Substitutions in a nanobody designed against an HTH cro/C1-type domain-containing protein from Betaproteobacteria

Target sequence: MYTPLKQARIRRGQTLADVAQAVETDDSTISRIENRKQSASPELAEKLARHFGNAVTEIEIIYPERFMQSEKA

Starting nanobody, numbered sequentially along the chain: QVQLVESGGGLVQAGGSLTLSCVASGRTSSLDFMGWFRQAPGKEREFVAAIDLKNGSTNYADSVKGRFTISRDDAKNTVYLQMNSLKPEETAVYYCAAVDLAELDEEDDPYQYWGQGTQVTVSS

The two are predicted to dock like this:
């Protein structure tokens, strides 16, 4: 059960470092957000969504649990 | 081990269409994603499209949305990339790749398995 952010990163073949560099943060921050160990700020969520060309949206990044329930079934 | 073999590359005029195929063999039931990447001369390899082999959902690079379609035939262990309205800048070697999430190393490239690549040349 991967968050929408983690799935987007993996599907596009990007490492944590690739994403971190693109949004100007460190890779541990990306790891914690995509694994639901840390919340994304609205500003960081916007940068992430833009980086992925809306393959994952701000709302999916900020509220990943709303989009993970269908995968639990 | 998984082996990936691409086919379908070639020469095509701008505005034309081409379908790439990727046949997977070996431990294919463990794969979670398959996708296509491309590398143009003098550029870094870039993502084109991917499909989730478990639920069928697709993802595309912005530059190809609406023109390219990724699909699969589970009976043949084959993934296809239908490329329409091709542009000269899409000339590249196209690679098939696959992910087994159980073997994922978060510090490395998520895609563990790669094909040999197939050349696509789009002439103006």
């Amino acid at each position: 059960m991967y968050t929408p952010l983690k799935q987007a990163r993996i599907r596009r073949g990007q490492t944590l470092a690739d994403v971190a560099q693109a949004v100007e943060t460190d890779d541990s921050t990306i790891s914690r957000i995509e694994n639901r160990k840390q919340s994304a700020s609205p500003e960081l969520a916007e940068k992430l969504a833009r980086h992925f060309g809306n393959a994952v949206t701000e709302i999916e990044i900020i509220y990943p649990e709303r989009f993970m329930q269908s995968e639990k079934a | 081990q998984v082996q990936l073999v691409e086919s379908g590359g070639g020469l095509v005029q701008a505005g034309g269409s081409l379908t790439l195929s990727c046949v997977a063999s070996g431990r294919t039931s463990s794969l979670d994603f398959m996708g296509w990447f491309r590398q143009a001369p003098g550029k870094e390899r870039e993502f084109v499209a991917a499909i989730d082999l478990k639920n069928g959902s697709t993802n595309y690079a912005d530059s190809v949305k609406g023109r390219f379609t990724i699909s699969r035939d589970d009976a043949k262990n084959t993934v296809y990339l239908q490329m329409n309205s091709l542009k000269p800048e899409e000339t590249a070697v196209y690679y098939c790749a696959a992910v087994d999430l159980a073997e994922l190393d978060e510090e490395d490239d998520p895609y563990q398995y790669w094909g040999q690549g197939t050349q696509v040349t789009v002439s103006s």

All structures and binding effects described here were computed, and none was measured.

1. L101V gave a much worse predicted binder than the starting design, which remained the parent. L101, in CDR3, had rested against target Y2 and I10, whereas the mutant could not be placed reliably on the target. Valine is also hydrophobic, but it is shorter and branches next to the backbone, so it may have failed to reach this surface.

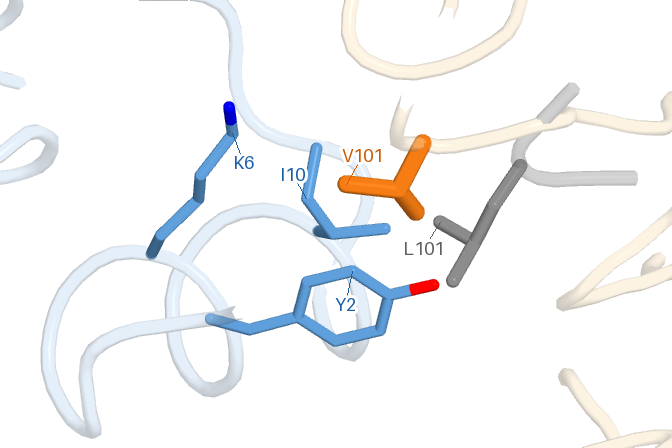
L101V beside target Y2, K6 and I10, with the old side chain in gray, the new one in orange and target residues in blue. In every panel, a dashed line is a polar contact in that particular model; only those that persist from model to model count as bonds in the text.

2. For F33Y/D109N, the predicted binding outlook was positive, and this mutant became the parent. In CDR1, Y33 lay against target I10 and R11 as phenylalanine had. In CDR3, N109 only grazed target G13 and T15, like the aspartate before it. These unchanged contacts did not explain the gain, which could have come from either substitution.

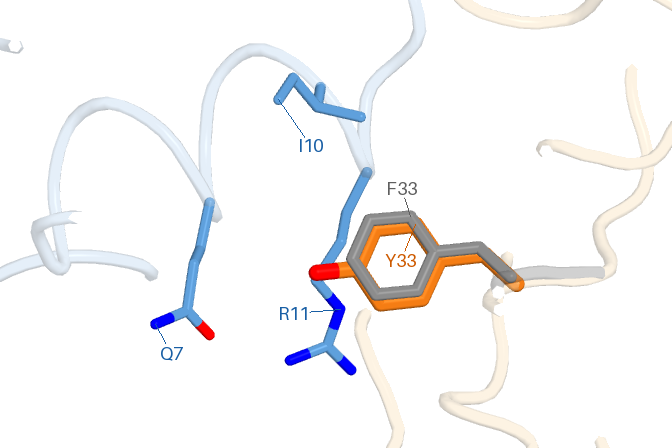
F33Y with target Q7, I10 and R11.

3. Y33D/T58G/N109Y sharply decreased predicted affinity relative to the parent, and no dependable complex emerged. Aspartate removed the ring that had covered target I10 and R11, a plausible cost. However, glycine could also have loosened CDR2, where T58 had no stable contact, and tyrosine added bulk at the peripheral position 109.

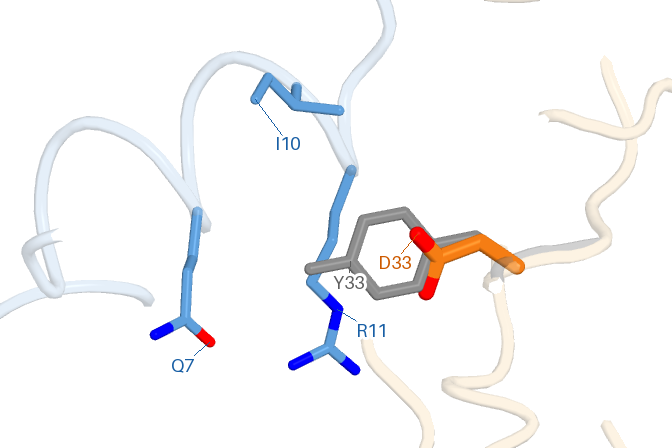
Y33D overlaid on the parent's pose, with target Q7, I10 and R11.

4. With L101D/Y111R, the modelled complex seemed far more loosely bound, and its arrangement was uncertain. In the parent, L101 met target Y2 and I10, while Y111 of CDR3 lay against target R11 and G13 and hydrogen-bonded to the R11 backbone. Both substitutions put a charge at a close-fitting site, aspartate beside hydrophobic side chains and arginine beside another arginine. Either could have been disruptive.

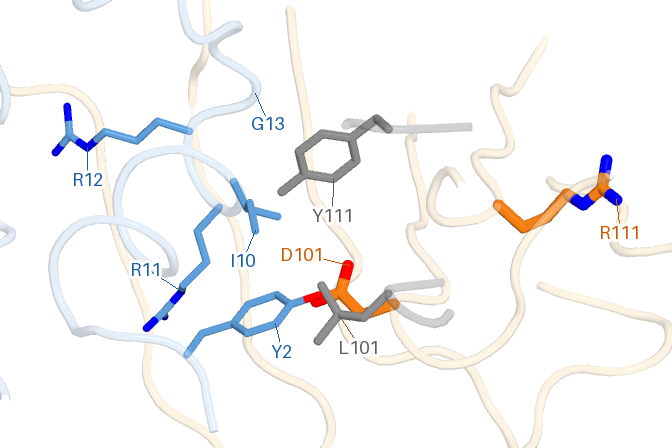
L101D and Y111R overlaid on the parent's pose, with target Y2, I10, R11, R12 and G13.

5. L104H/E107D produced a much poorer predicted binder with no well-defined position on the target. Within CDR3, L104 had shared the target Y2 and I10 surface with L101, while E107 had only brushed target T15. Replacing a hydrophobic contact with a more polar ring was the likelier cause, although the two substitutions were not separated.

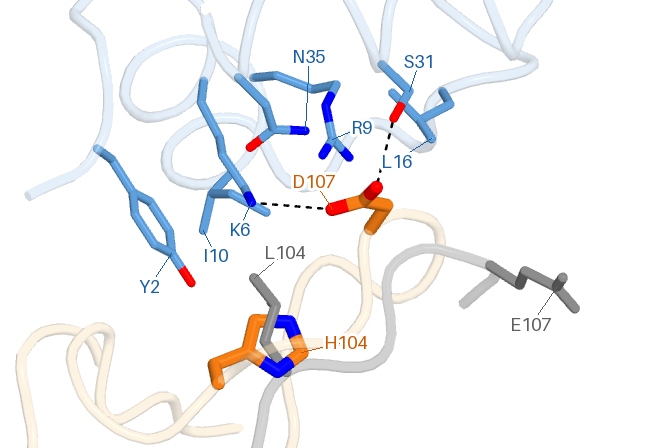
L104H and E107D with target Y2, K6, R9, I10 and L16 among the nearby residues.

6. The predicted outlook for Y33N/V99E was strongly negative, and the binding mode was unresolved. Asparagine took away the aromatic contact with target I10 and R11, and glutamate introduced a charge where V99 of CDR3 had lightly touched I10. Both probably suited the nonpolar surroundings of this isoleucine poorly.

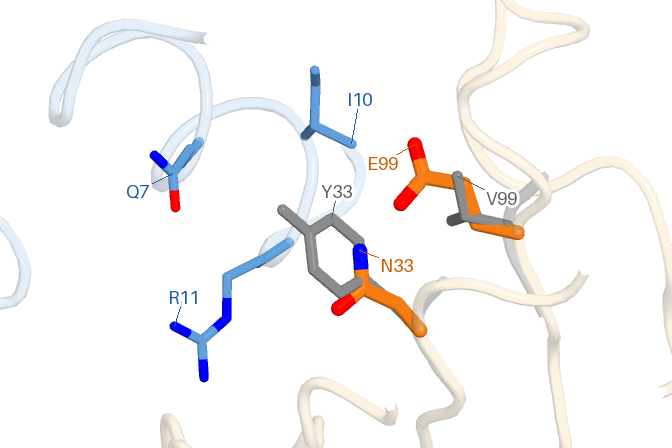
Y33N and V99E overlaid on the parent's pose, with target Q7, I10 and R11.

7. Y111F lowered predicted affinity far below the parent's and left no trustworthy model of the complex. Phenylalanine retained the ring that had lain against target R11 and G13 and lacked only the hydroxyl. The result suggested that this group, through the hydrogen bond to the R11 backbone, helped anchor CDR3.

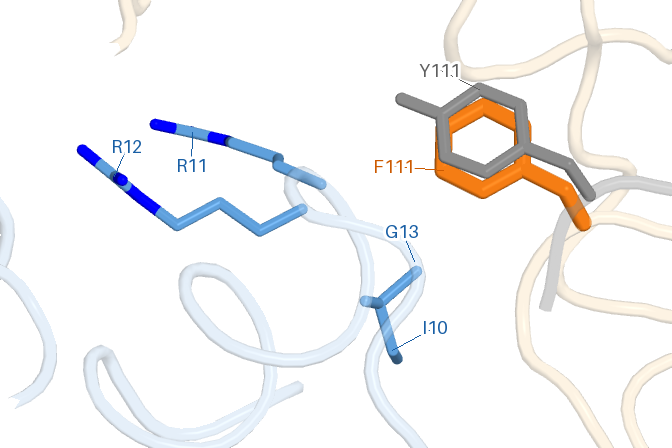
Y111F with target I10, R11, R12 and G13.

8. With N59D, the modelled complex seemed more tightly bound, and the mutant was carried forward as the parent. N59, in CDR2, had hydrogen-bonded to target R12. Aspartate lay against both R11 and R12 and formed salt bridges with them. Adding negative charge with little change in size apparently suited these adjacent arginines, even though binder L104 lost contact with target Y2.

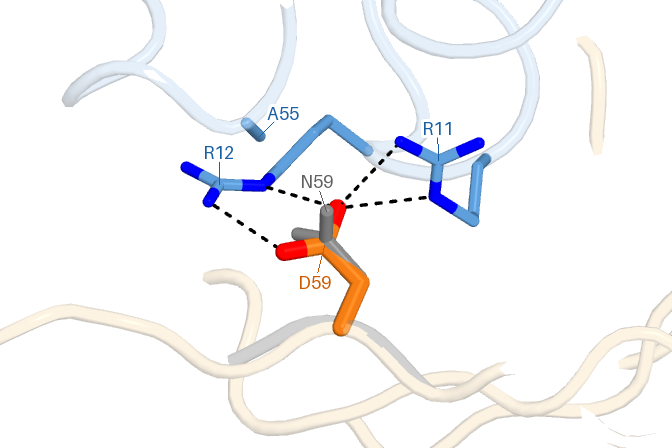
N59D with target R11, R12 and A55.

9. E106L/N109L/P110F yielded a much weaker predicted binder. In CDR3, E106 had formed a salt bridge with target K6, though it also lay near the like-charged target E34; leucine merely skimmed K6 and R9. L109 reached target I10, but F110 kept none of the proline's contacts with target I10, G13 and Q14. Elsewhere, binder Y33 gained a hydrogen bond to target Q7, and binder K65 gained one to the target G53 backbone while approaching the positive target R12. Losing the salt bridge and the proline's fit probably outweighed the additions.

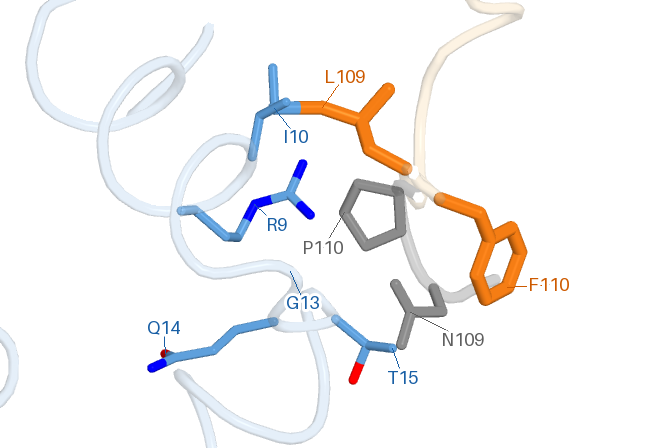
N109L and P110F with target R9, I10, G13, Q14 and T15.

10. For Y33W/D59E, the computed binding outlook was markedly negative. W33 still covered target I10 and R11. E59 preserved the salt bridges to target R11 and R12 but no longer fitted closely against R12, and the backbone of binder Y60 lost its hydrogen bond to that arginine. The longer acid or the larger ring may have pushed the surfaces out of register.

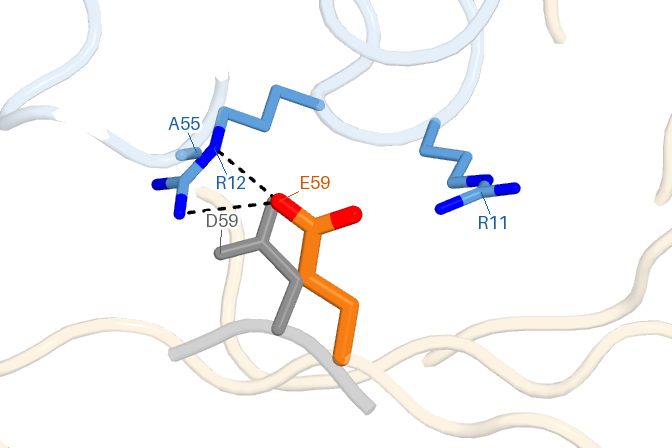
D59E with target R11, R12 and A55.

11. D59E/L104R/Y111W greatly reduced predicted affinity, and the mutant had no reliable placement. It lengthened the acid serving target R11 and R12, put a charge where L104 had met target I10, and replaced the tyrosine that bonded to the R11 backbone. Each position had already been altered in an unfavorable mutant, so no single cause could be assigned.

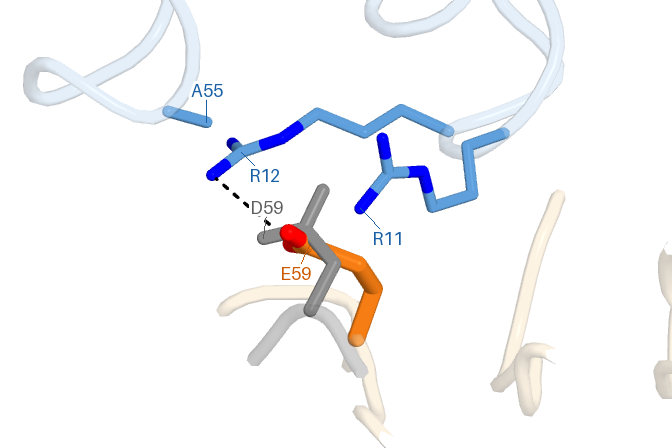
D59E with target R11, R12 and A55.

12. With E106D/E107S/D108K, the modelled complex appeared more tightly bound, making this mutant the new parent. D106 kept the salt bridge to target K6 and added one to target R9. It also nestled against R9 and target L16 and formed a backbone-to-backbone hydrogen bond with L16, although target E34 remained close. S107 and K108, like their predecessors, only grazed target T15, and binder L104 regained target Y2. The shorter acid may have let CDR3 sit closer, but its effect was not isolated from the neighboring charge changes.

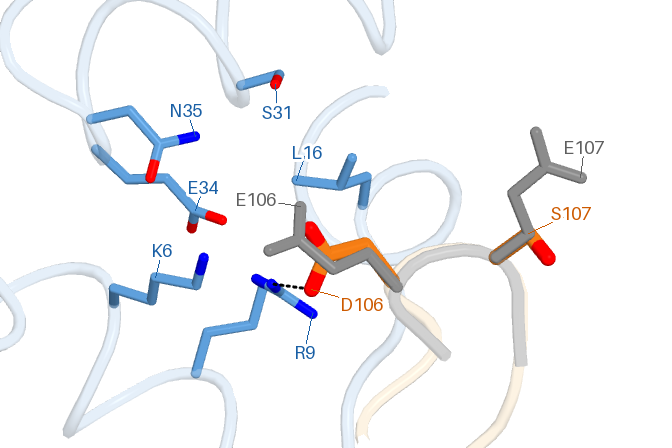
E106D and E107S with target K6, R9, L16, S31, E34 and N35.

13. N55A/P110L gave a worse predicted binder. Position 55, in CDR2, had no lasting target contact with either side chain. L110 still met target G13 and Q14 but not I10. Binder V99 also lost contact with I10, and D106 lost its backbone bond to target L16. These wider losses suggested that proline's rigidity had helped to shape CDR3.

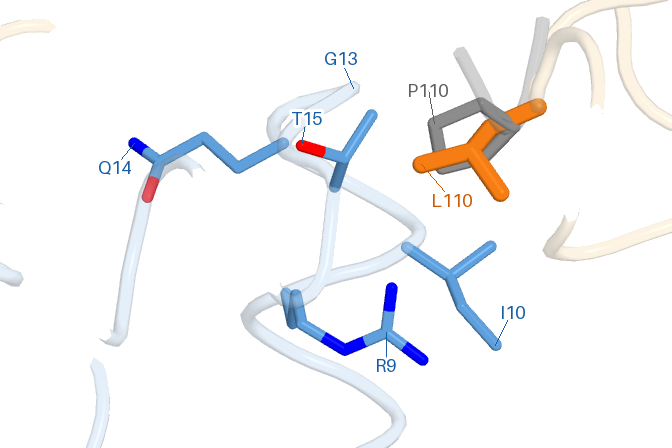
P110L with target R9, I10, G13, Q14 and T15.

14. The predicted outlook for Y33F/D59N/L104V was strongly negative. F33 retained target I10 and R11 and also touched Q7. N59 traded the salt bridges with target R11 and R12 for a hydrogen bond to R12, and the shorter V104 kept target I10 but lost Y2. New hydrogen bonds, from binder K65 to the target G53 backbone and from the binder L101 backbone to target Y2, evidently did not compensate. Mutant 8 pointed to the lost charge at position 59 as one likely contributor.

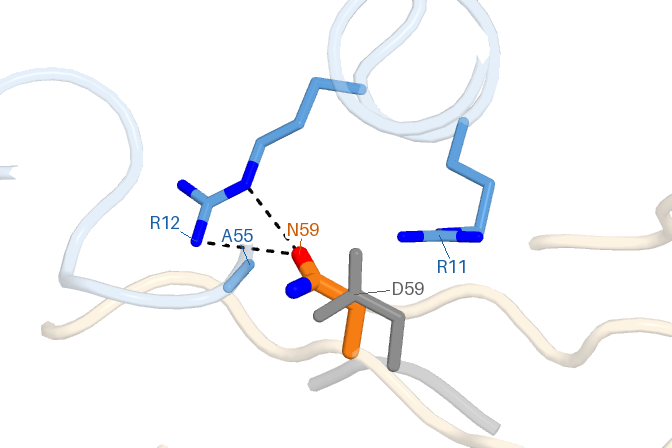
D59N with target R11, R12 and A55.

15. A50I/N109K decreased predicted affinity relative to the parent. In CDR2, I50 pressed against target R11, which alanine had scarcely reached. K109 lay against target T15 and formed a salt bridge with target D18. R11 gained a salt bridge with binder D52 and a hydrogen bond with binder S57 but lost its contacts with D59, and binder V99 lost target I10. The bulkier isoleucine may have diverted R11 from a more favorable partner.

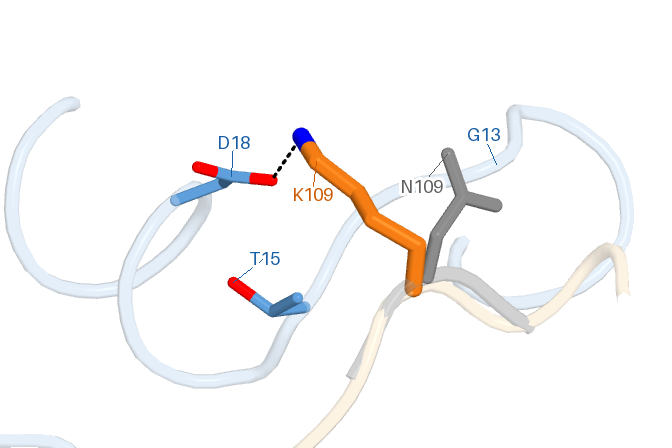
N109K with target G13, T15 and D18.

16. With A102K, the modelled complex seemed about as tightly bound as the parent, which was retained. Neither side chain at this CDR3 position made steady contact with the target. The lysine probably faced solvent, unlike the closely engaged L101 next to it.

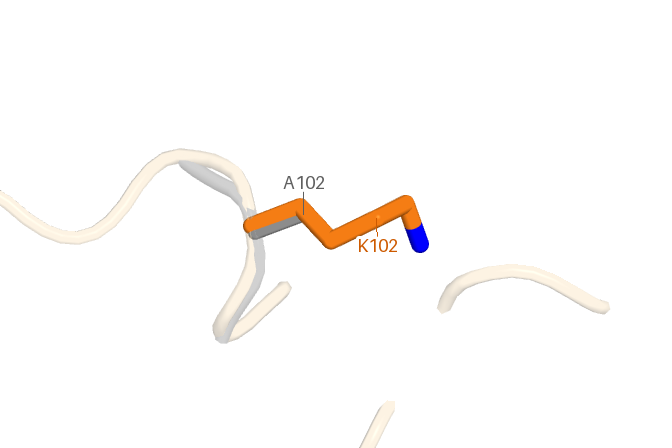
A102K, with no target residue close enough to be drawn.

The best design overall was mutant 12, carrying F33Y/N59D/E106D/E107S/D108K/D109N. It had a confidently modelled interface and was predicted to bind far better than the starting nanobody.

Final sequence: QVQLVESGGGLVQAGGSLTLSCVASGRTSSLDYMGWFRQAPGKEREFVAAIDLKNGSTDYADSVKGRFTISRDDAKNTVYLQMNSLKPEETAVYYCAAVDLAELDDSKNPYQYWGQGTQVTVSS

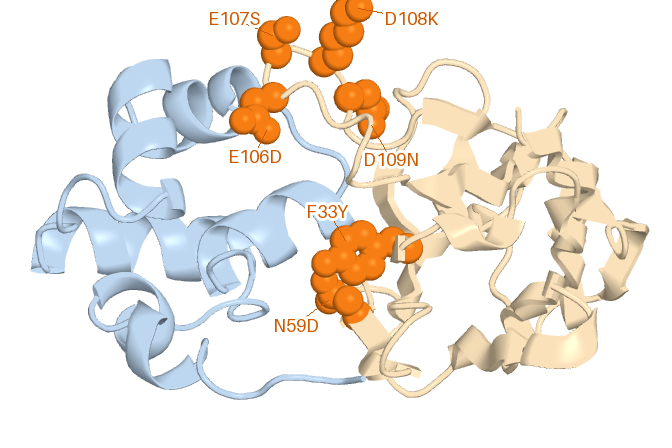
The final complex, with the target in pale blue, the binder in pale orange and side chains that differ from the start as orange spheres.

The predictions favored a binder that combined hydrophobic cover for target Y2 and I10 with short acids for the surrounding basic residues. Leucines at binder positions 101 and 104 covered Y2 and I10, while V99, P110 and an aromatic ring at 33, tyrosine in the best design, also enclosed I10. Aspartate at 59 paired with target R11 and R12, and aspartate at 106 with target K6 and R9. Y111 bonded to the R11 backbone, and framework F47 and the Y60 backbone supported R12.

The predictions argued most directly against shortening L101 or removing the Y111 hydroxyl. On evidence from combined substitutions, they also disfavored small polar residues at 33, charges around target I10, shorter or polar residues at 104, replacement of P110, added bulk at 50, and a longer or neutral side chain at 59. Position 102 accepted lysine without predicted gain or loss.